Target, a bacterial 4a-hydroxytetrahydrobiopterin dehydratase: MARNTKALSDSQIKKLAPTWRVKKKQLYKKFIFSNFSDALGFIVQIGVEAERLDHHPTIHNTYNKVEIYLSTHSINGLSTLDIKLADNIDNI

Starting binder, a 118-residue nanobody: QVQLQESGGGLVQPGGSLRLSCAASGFTFSKYKMSWVRQAPGEGREWVSSINYNGRWKYYADSVKGRFTIARDNVKNTLYLLMDSLKSDDTAVYYCARLNFDLLSWSWGQGTQVTVSS

Modelled complex:
């Protein structure tokens, strides 16, 4: 049985995840690191958080830049799982 | 339970500086992202700044970027907001905040008043 997942409104998202931008119904944030190794290490830690939640991001990495997109595909939008993953990523 | 106590507010002239402090207890402060929010008279609460658990990542609202600095001391369980170049638009009650476990609400302190007037 899939988890009970409800879509959040734009106003709820802005209040709960103010450090992230909303782009095309996704949460978005860009992180810049000193080098490729630090960027890869960060990505690995995102993987750990994503597995804990059974909720996975889209990640784009170019050298020292990591861009992260969060969404809940089953509802074509944003849920509390996206907020939780965003909060966990903010705390890496 | 989560307890947050803000201090350091006051009356200051435009262009002045203040440092706000927030004493935290009732939770493991060093594990949590912390935030400052503010509320001007007659307005809703506005997010100002956030800092991750170890201070590596600091985030600012566009209205304060370049003027405010968030910091934390995980030994003293204290969150700070250093405010420089204050403007009349910064007049508000400032709250220290943490996102609650239910992910639908924040815990706040009682707030500290900052008034910027000539």
């Amino acid at each position: 049985m899939a988890r009970n997942t409800k879509a959040l409104s734009d106003s709820q998202i802005k209040k709960l995840a103010p450090t992230w931008r909303v782009k095309k119904k996704q949460l978005y944030k860009k992180f810049i690191f000193s080098n490729f190794s630090d960027a890869l290490g960060f990505i690995v830690q995102i993987g750990v958080e994503a597995e804990r939640l059974d909720h996975h991001p889209t990640i784009h990495n170019t050298y020292n830049k990591v861009e992260i997109y969060l969404s809940t595909h089953s509802i074509n939008g944003l849920s509390t799982l996206d907020i939780k993953l965003a909060d966990n990523i903010d705390n890496i | 339970q989560v307890q947050l106590q803000e201090s350091g507010g006051g009356l200051v002239q435009p262009g002045g500086s203040l440092r706000l402090s927030c004493a935290a207890s009732g939770f493991t402060f060093s594990k949590y992202k912390m935030s400052w929010v503010r509320q001007a008279p007659g307005e809703g609460r506005e997010w100002v700044s956030s800092i991750n658990y170890n201070g590596r990542w600091k985030y600012y609202a566009d209205s304060v970027k370049g003027r405010f600095t968030i910091a934390r001391d995980n030994v003293k369980n204290t969150l700070y907001l250093l405010m420089d170049s204050l403007k009349s638009d910064d007049t508000a009650v400032y709250y220290c905040a943490r996102l609650n476990f239910d992910l639908l609400s924040w815990s706040w302190g009682q707030g500290t008043q900052v008034t910027v007037s000539s």

The site included the target's C-terminal residues Asp87, Asp90, Asn91 and Ile92, an acidic helix end met by the binder's three complementarity-determining regions (CDRs). The binder also reached target Lys15 and Leu16 in a helix, Pro18 and Thr19 in a loop, and Lys29, Phe31 and Phe33 along and just beyond a strand. Residues are numbered sequentially along each chain, not by an antibody scheme.

Each variant was made from, and compared with, the best design so far, termed the working design. All structures and binding outcomes came from computation rather than measurement.

## Variant 1: K33R

K33R replaced binder Lys33 in CDR1, which formed salt bridges with target Asp87 and Asp90 and a backbone hydrogen bond to Asn91. The variant was predicted to engage the target less strongly than the starting design did. It could not be placed reliably on the target. Since the charge was retained, the broader tip of arginine may have fitted poorly between the aspartates.

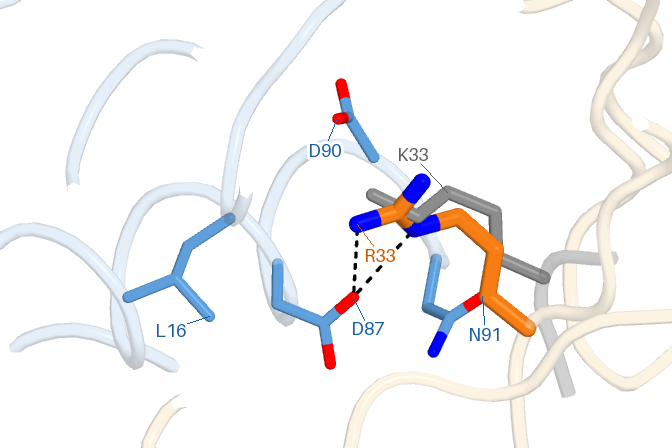
K33R near target Leu16, Asp87, Asp90 and Asn91, with the old side chain in gray, the new one in orange and target residues in blue. The close-ups each come from a single predicted structure, whose polar contacts are dashed; some don't hold up in repeat predictions, and the text doesn't count them.

## Variant 2: L99Y

Binder Leu99 in CDR3 rested against target Asp87. L99Y made predicted binding weaker. The modelled complex was too uncertain to assign new contacts, but an aromatic ring may have been too bulky beside the target helix.

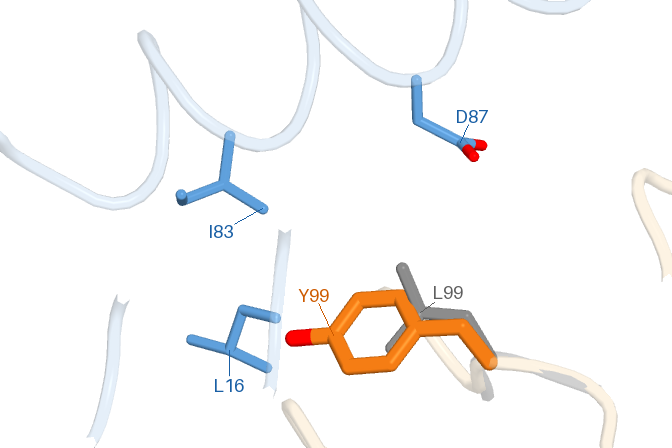
L99Y with target Leu16, Ile83 and Asp87.

## Variant 3: N52T

N52T altered binder Asn52 in CDR2, which hydrogen-bonded to the backbone of target Ile92. Set against the working design, the variant was inferior in computed binding. No dependable bound arrangement emerged. Threonine is polar but shorter and branched, and possibly could not reach the backbone as the amide had.

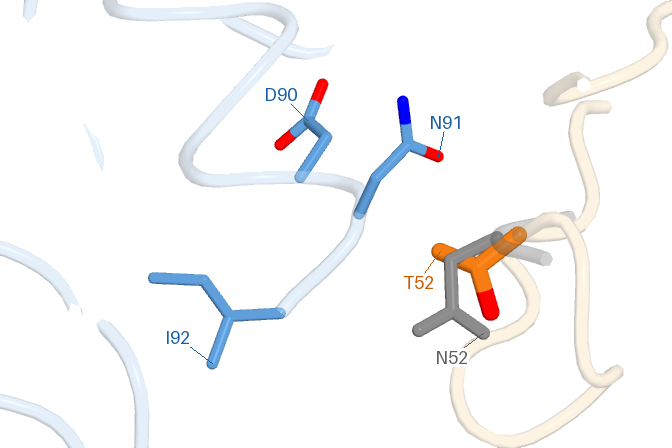
N52T beside target Asp90, Asn91 and Ile92.

## Variant 4: S50L

Binder Ser50 in CDR2 only grazed target Thr19. S50L yielded a binder expected to grip the target less firmly than the working design. Its position on the target was unresolved. One possibility was that the space beside the target loop was too narrow for leucine.

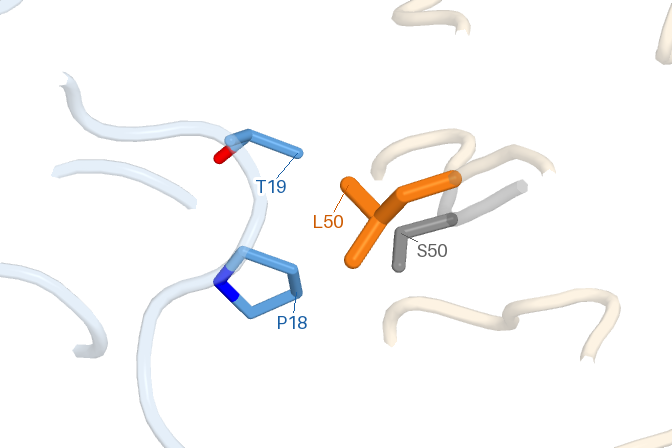
S50L with target Pro18 and Thr19.

## Variant 5: L99E

L99E put a carboxylate where binder Leu99 lay against target Asp87. When this edit was introduced, modelled binding was weakened, and the starting sequence remained the working design. The new contacts could not be established. Repulsion from Asp87 was plausible and, together with the tyrosine result, suggested a preference for a moderately sized, uncharged side chain.

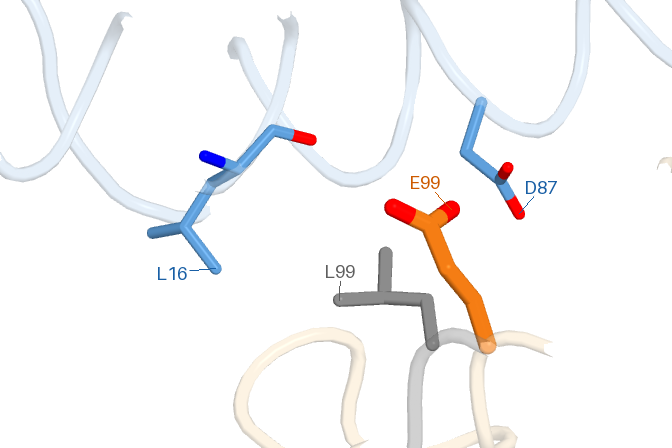
L99E near target Leu16 and Asp87.

## Variant 6: S105G

S105G removed the side chain of binder Ser105 in CDR3, which brushed target Leu16. The variant was predicted to engage the target more strongly than the working design did, and the edit was carried forward. Gly105 made the same marginal contact, so the contacts did not explain the gain. Glycine's backbone freedom may have helped the loop settle.

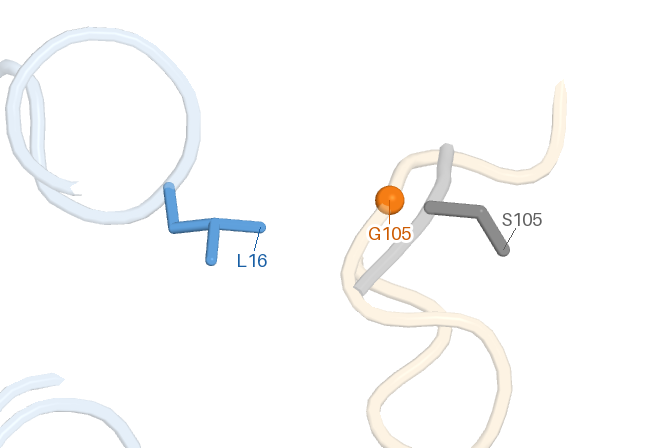
S105G beside target Leu16.

## Variant 7: W57R

Binder Trp57 in CDR2 lay against target Phe31 and Phe33 and hydrogen-bonded to the Ile92 backbone. W57R made predicted binding much stronger and joined S105G in the working design.

Arg57 kept the hydrogen bond but leaned on target Phe42 instead. Binder Tyr59 also gained packing against target Asp90 and a hydrogen bond to its backbone. The slender, flexible arginine probably allowed CDR2 to sit closer, and its charge may have suited the acidic surroundings.

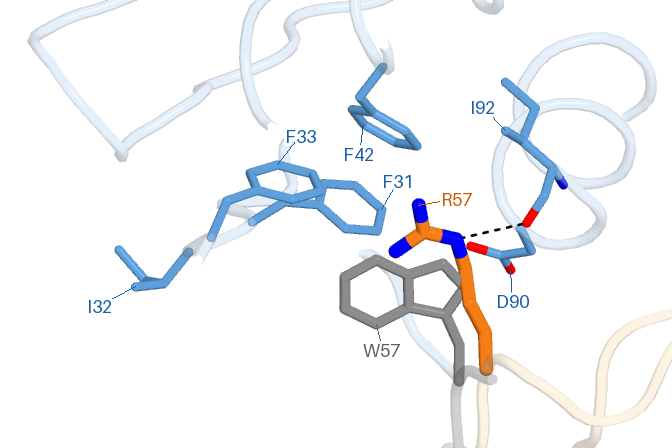
W57R among target Phe31, Phe33, Phe42, Asp90 and Ile92.

## Variant 8: R57I

R57I exchanged binder Arg57, which contacted target Phe42 and the Ile92 backbone, for a branched hydrophobic residue. Against the working design, the variant's computed binding was far inferior. Ile57 merely skimmed Ile92, with neither the hydrogen bond nor the Phe42 contact. Hydrophobicity apparently could not substitute for reach and a hydrogen-bond donor.

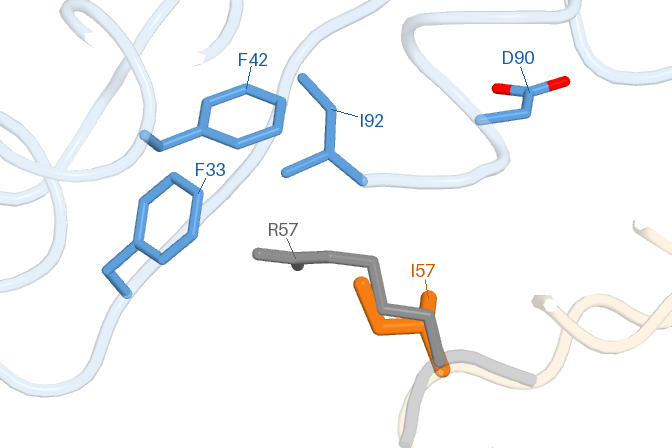
R57I with target Phe33, Phe42, Asp90 and Ile92.

## Variant 9: R57K

R57K placed a different cation where binder Arg57 met target Phe42 and Ile92. It yielded a binder expected to hold the target less firmly than the working design. Lys57 made only glancing contact with target Phe42, Asp90 and Ile92. Charge alone therefore seemed insufficient, perhaps because arginine's flat guanidinium group can pack and donate hydrogen bonds at once.

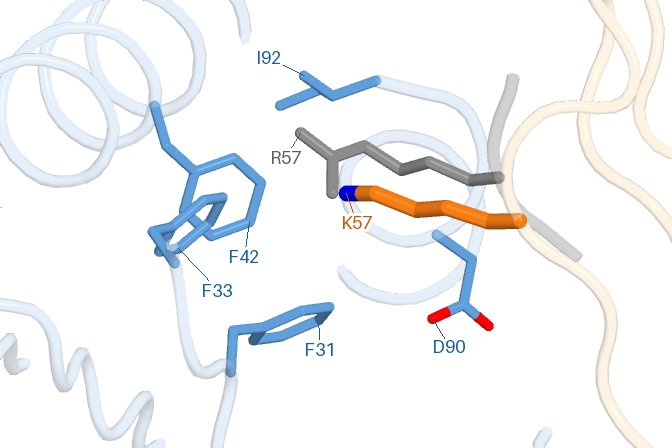
R57K among target Phe31, Phe33, Phe42, Asp90 and Ile92.

## Variant 10: D102S

Binder Asp102 in CDR3 had no persistent contact with the target. When D102S was introduced, modelled binding was left essentially unchanged, and the edit was not retained. Ser102 likewise found no stable partner, suggesting that this position contributed little in the loop as it then stood.

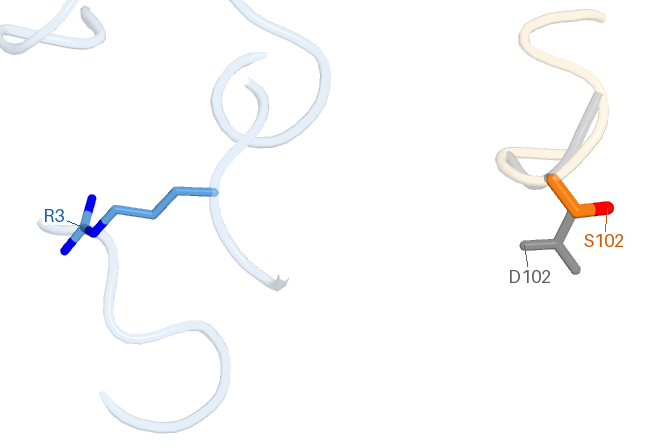
D102S shown with target Arg3.

## Variant 11: K33R

K33R was tried again, now alongside S105G/W57R. Binder Lys33 bridged target Asp87 and Asp90 and lay against Asp90 and Asn91. The variant was predicted to engage the target far less strongly than the working design did.

Arg33 kept the salt bridge to Asp87 but not that to Asp90. Binder Tyr59 also lost its packing and hydrogen bond with target Asp90, and binder Arg57 left target Phe42. The larger side chain may thus have displaced neighbouring CDR2.

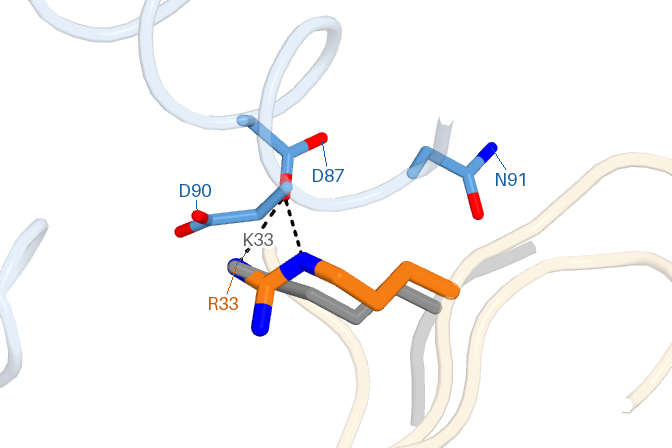
K33R with target Asp87, Asp90 and Asn91.

## Variant 12: N52F

Binder Asn52 sat against target Asn91 while hydrogen-bonding to the Ile92 backbone. N52F made predicted binding much weaker. No trustworthy model of the complex was obtained. Phenylalanine adds bulk and has no side-chain donor, and this result, like that for threonine, pointed to a need for the compact amide.

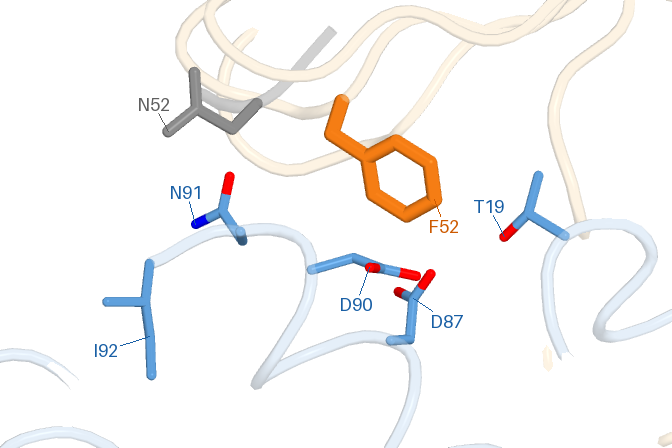
N52F near target Thr19, Asp87, Asp90, Asn91 and Ile92.

## Variant 13: F101T

F101T substituted a small polar residue for binder Phe101 in CDR3, which lay across target Thr80 and Lys84. Compared with the working design, the variant was superior in computed binding, and the edit was carried forward.

Thr101 nestled against target Lys84 and Asp87, and binder Asp102, previously unpaired, formed a salt bridge with Lys84. Removing the ring likely gave these opposite charges room to meet.

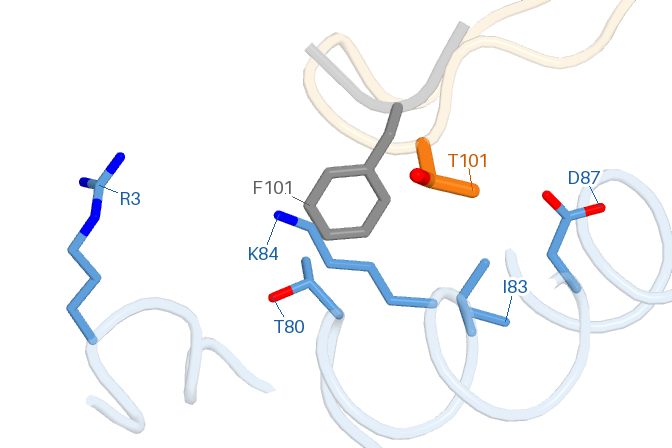
F101T with target Arg3, Thr80, Ile83, Lys84 and Asp87.

## Variant 14: T101Y

T101Y placed an aromatic ring where binder Thr101 touched target Lys84 and Asp87. The resulting binder was expected to grip the target less firmly than the working design. Tyr101 kept those contacts and added a hydrogen bond to Asp87, but the salt bridge between binder Asp102 and target Lys84 disappeared. As with phenylalanine, a ring here seemed to obstruct the neighbouring ion pair.

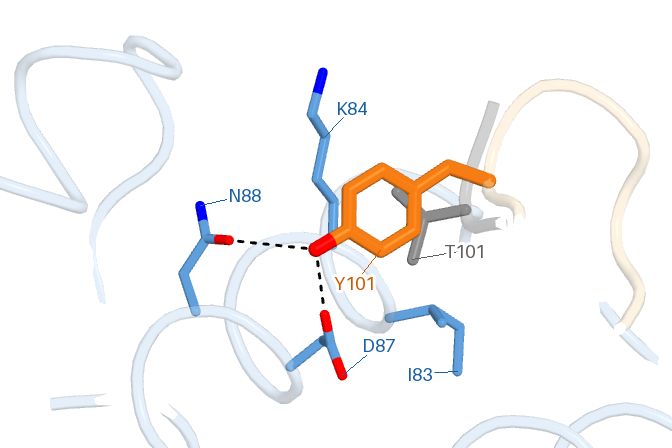
T101Y beside target Ile83, Lys84, Asp87 and Asn88.

## Variant 15: K33R

Binder Lys33 still paired with target Asp87 and Asp90 in the working design containing Thr101. When K33R was introduced into this background, modelled binding was greatly weakened. Arg33 again lacked the Asp90 salt bridge, and binder Tyr59 again lost its hold on that residue. Binder Arg57 stayed on target Phe42 this time, which implicated disruption around Asp90 as the shared cause.

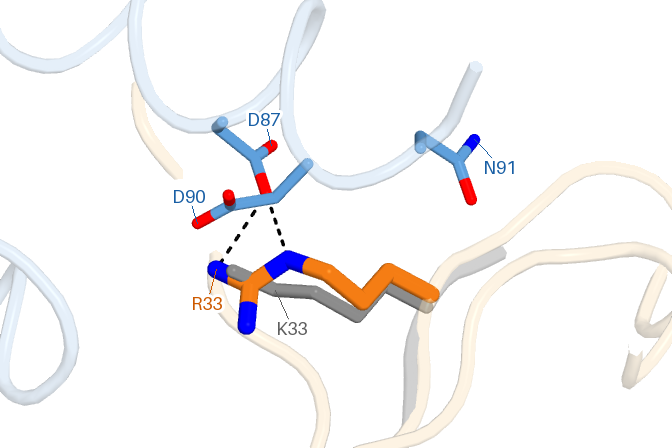
K33R beside target Asp87, Asp90 and Asn91.

## Variant 16: R57V

R57V shortened the side chain at binder Arg57, which reached target Phe42 and hydrogen-bonded to the Ile92 backbone. The variant was predicted to engage the target less strongly than the working design did. Val57 retained only a faint contact with Ile92. Like isoleucine, it was presumably too short and lacked the necessary polar group.

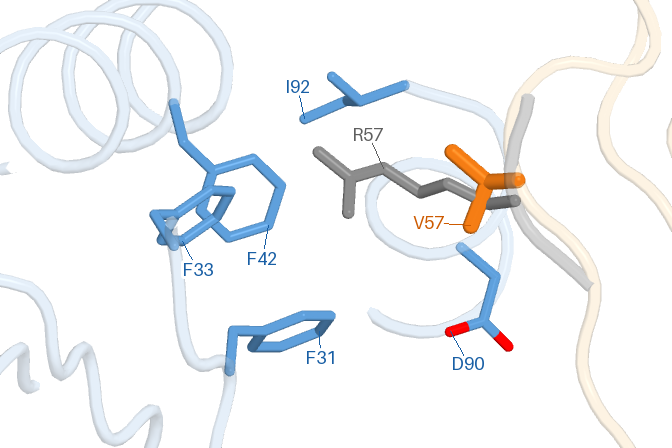
R57V with target Phe31, Phe33, Phe42, Asp90 and Ile92.

## Variant 17: W106R

Binder Trp106 in CDR3 hydrogen-bonded to the backbone of target Lys15. W106R made predicted binding much weaker and was not kept. The variant's binding mode was uncertain, so any explanation remained tentative. Arginine can donate hydrogen bonds, but it lacks the rigid indole and would bring positive charge near a target lysine.

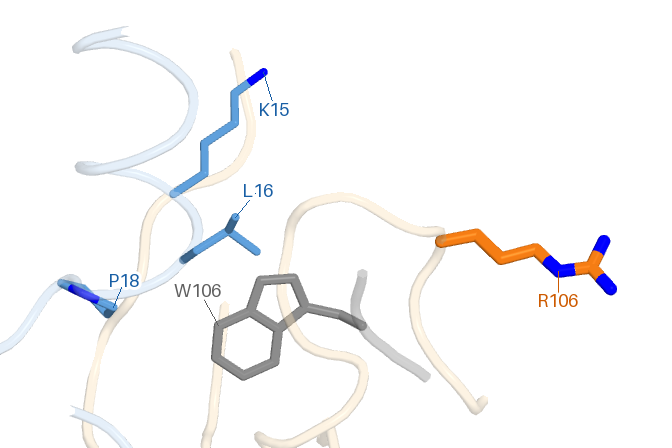
W106R, overlaid on the earlier design's pose, with target Lys15, Leu16 and Pro18.

## Final design and site preferences

The best design overall was variant 13, which carried W57R/F101T/S105G. It was predicted to bind far better than the starting design, and its interface was modelled with confidence.

Final sequence: QVQLQESGGGLVQPGGSLRLSCAASGFTFSKYKMSWVRQAPGEGREWVSSINYNGRRKYYADSVKGRFTIARDNVKNTLYLLMDSLKSDDTAVYYCARLNTDLLGWSWGQGTQVTVSS

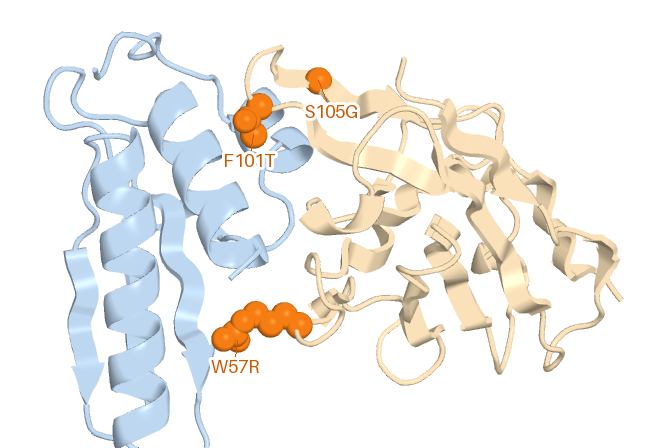
The whole final complex, with the target in pale blue, the binder in pale orange and side chains that differ from the start as orange spheres.

The predictions favored a binder built around the target's acidic C-terminal helix end. This called for lysine at binder position 33 to pair with target Asp87 and Asp90, a compact amide at 52 for the Ile92 backbone, and arginine at 57 to reach both that backbone and Phe42. Binder Tyr59 supported this region at target Asp90, as did binder Lys31 and Tyr53 at target Asn91, while framework Trp47 of the binder covered target Pro18 and Thr19. These supporting positions were not varied.

In CDR3, the predictions favored leucine at 99 against target Asp87 and a small residue, threonine, at 101, which appeared to let binder Asp102 pair with target Lys84. They also favored glycine at 105, for reasons the contacts left open, and tryptophan at 106 beside the backbone of target Lys15.

The binder residues to avoid, on the same predictions, were leucine at 50, threonine or phenylalanine at 52, tyrosine or glutamate at 99, aromatic rings at 101, arginine at 106, and tryptophan or branched aliphatic side chains at 57. Shape appeared to matter even where charge was conserved, since the models preferred lysine over arginine at 33 and arginine over lysine at 57.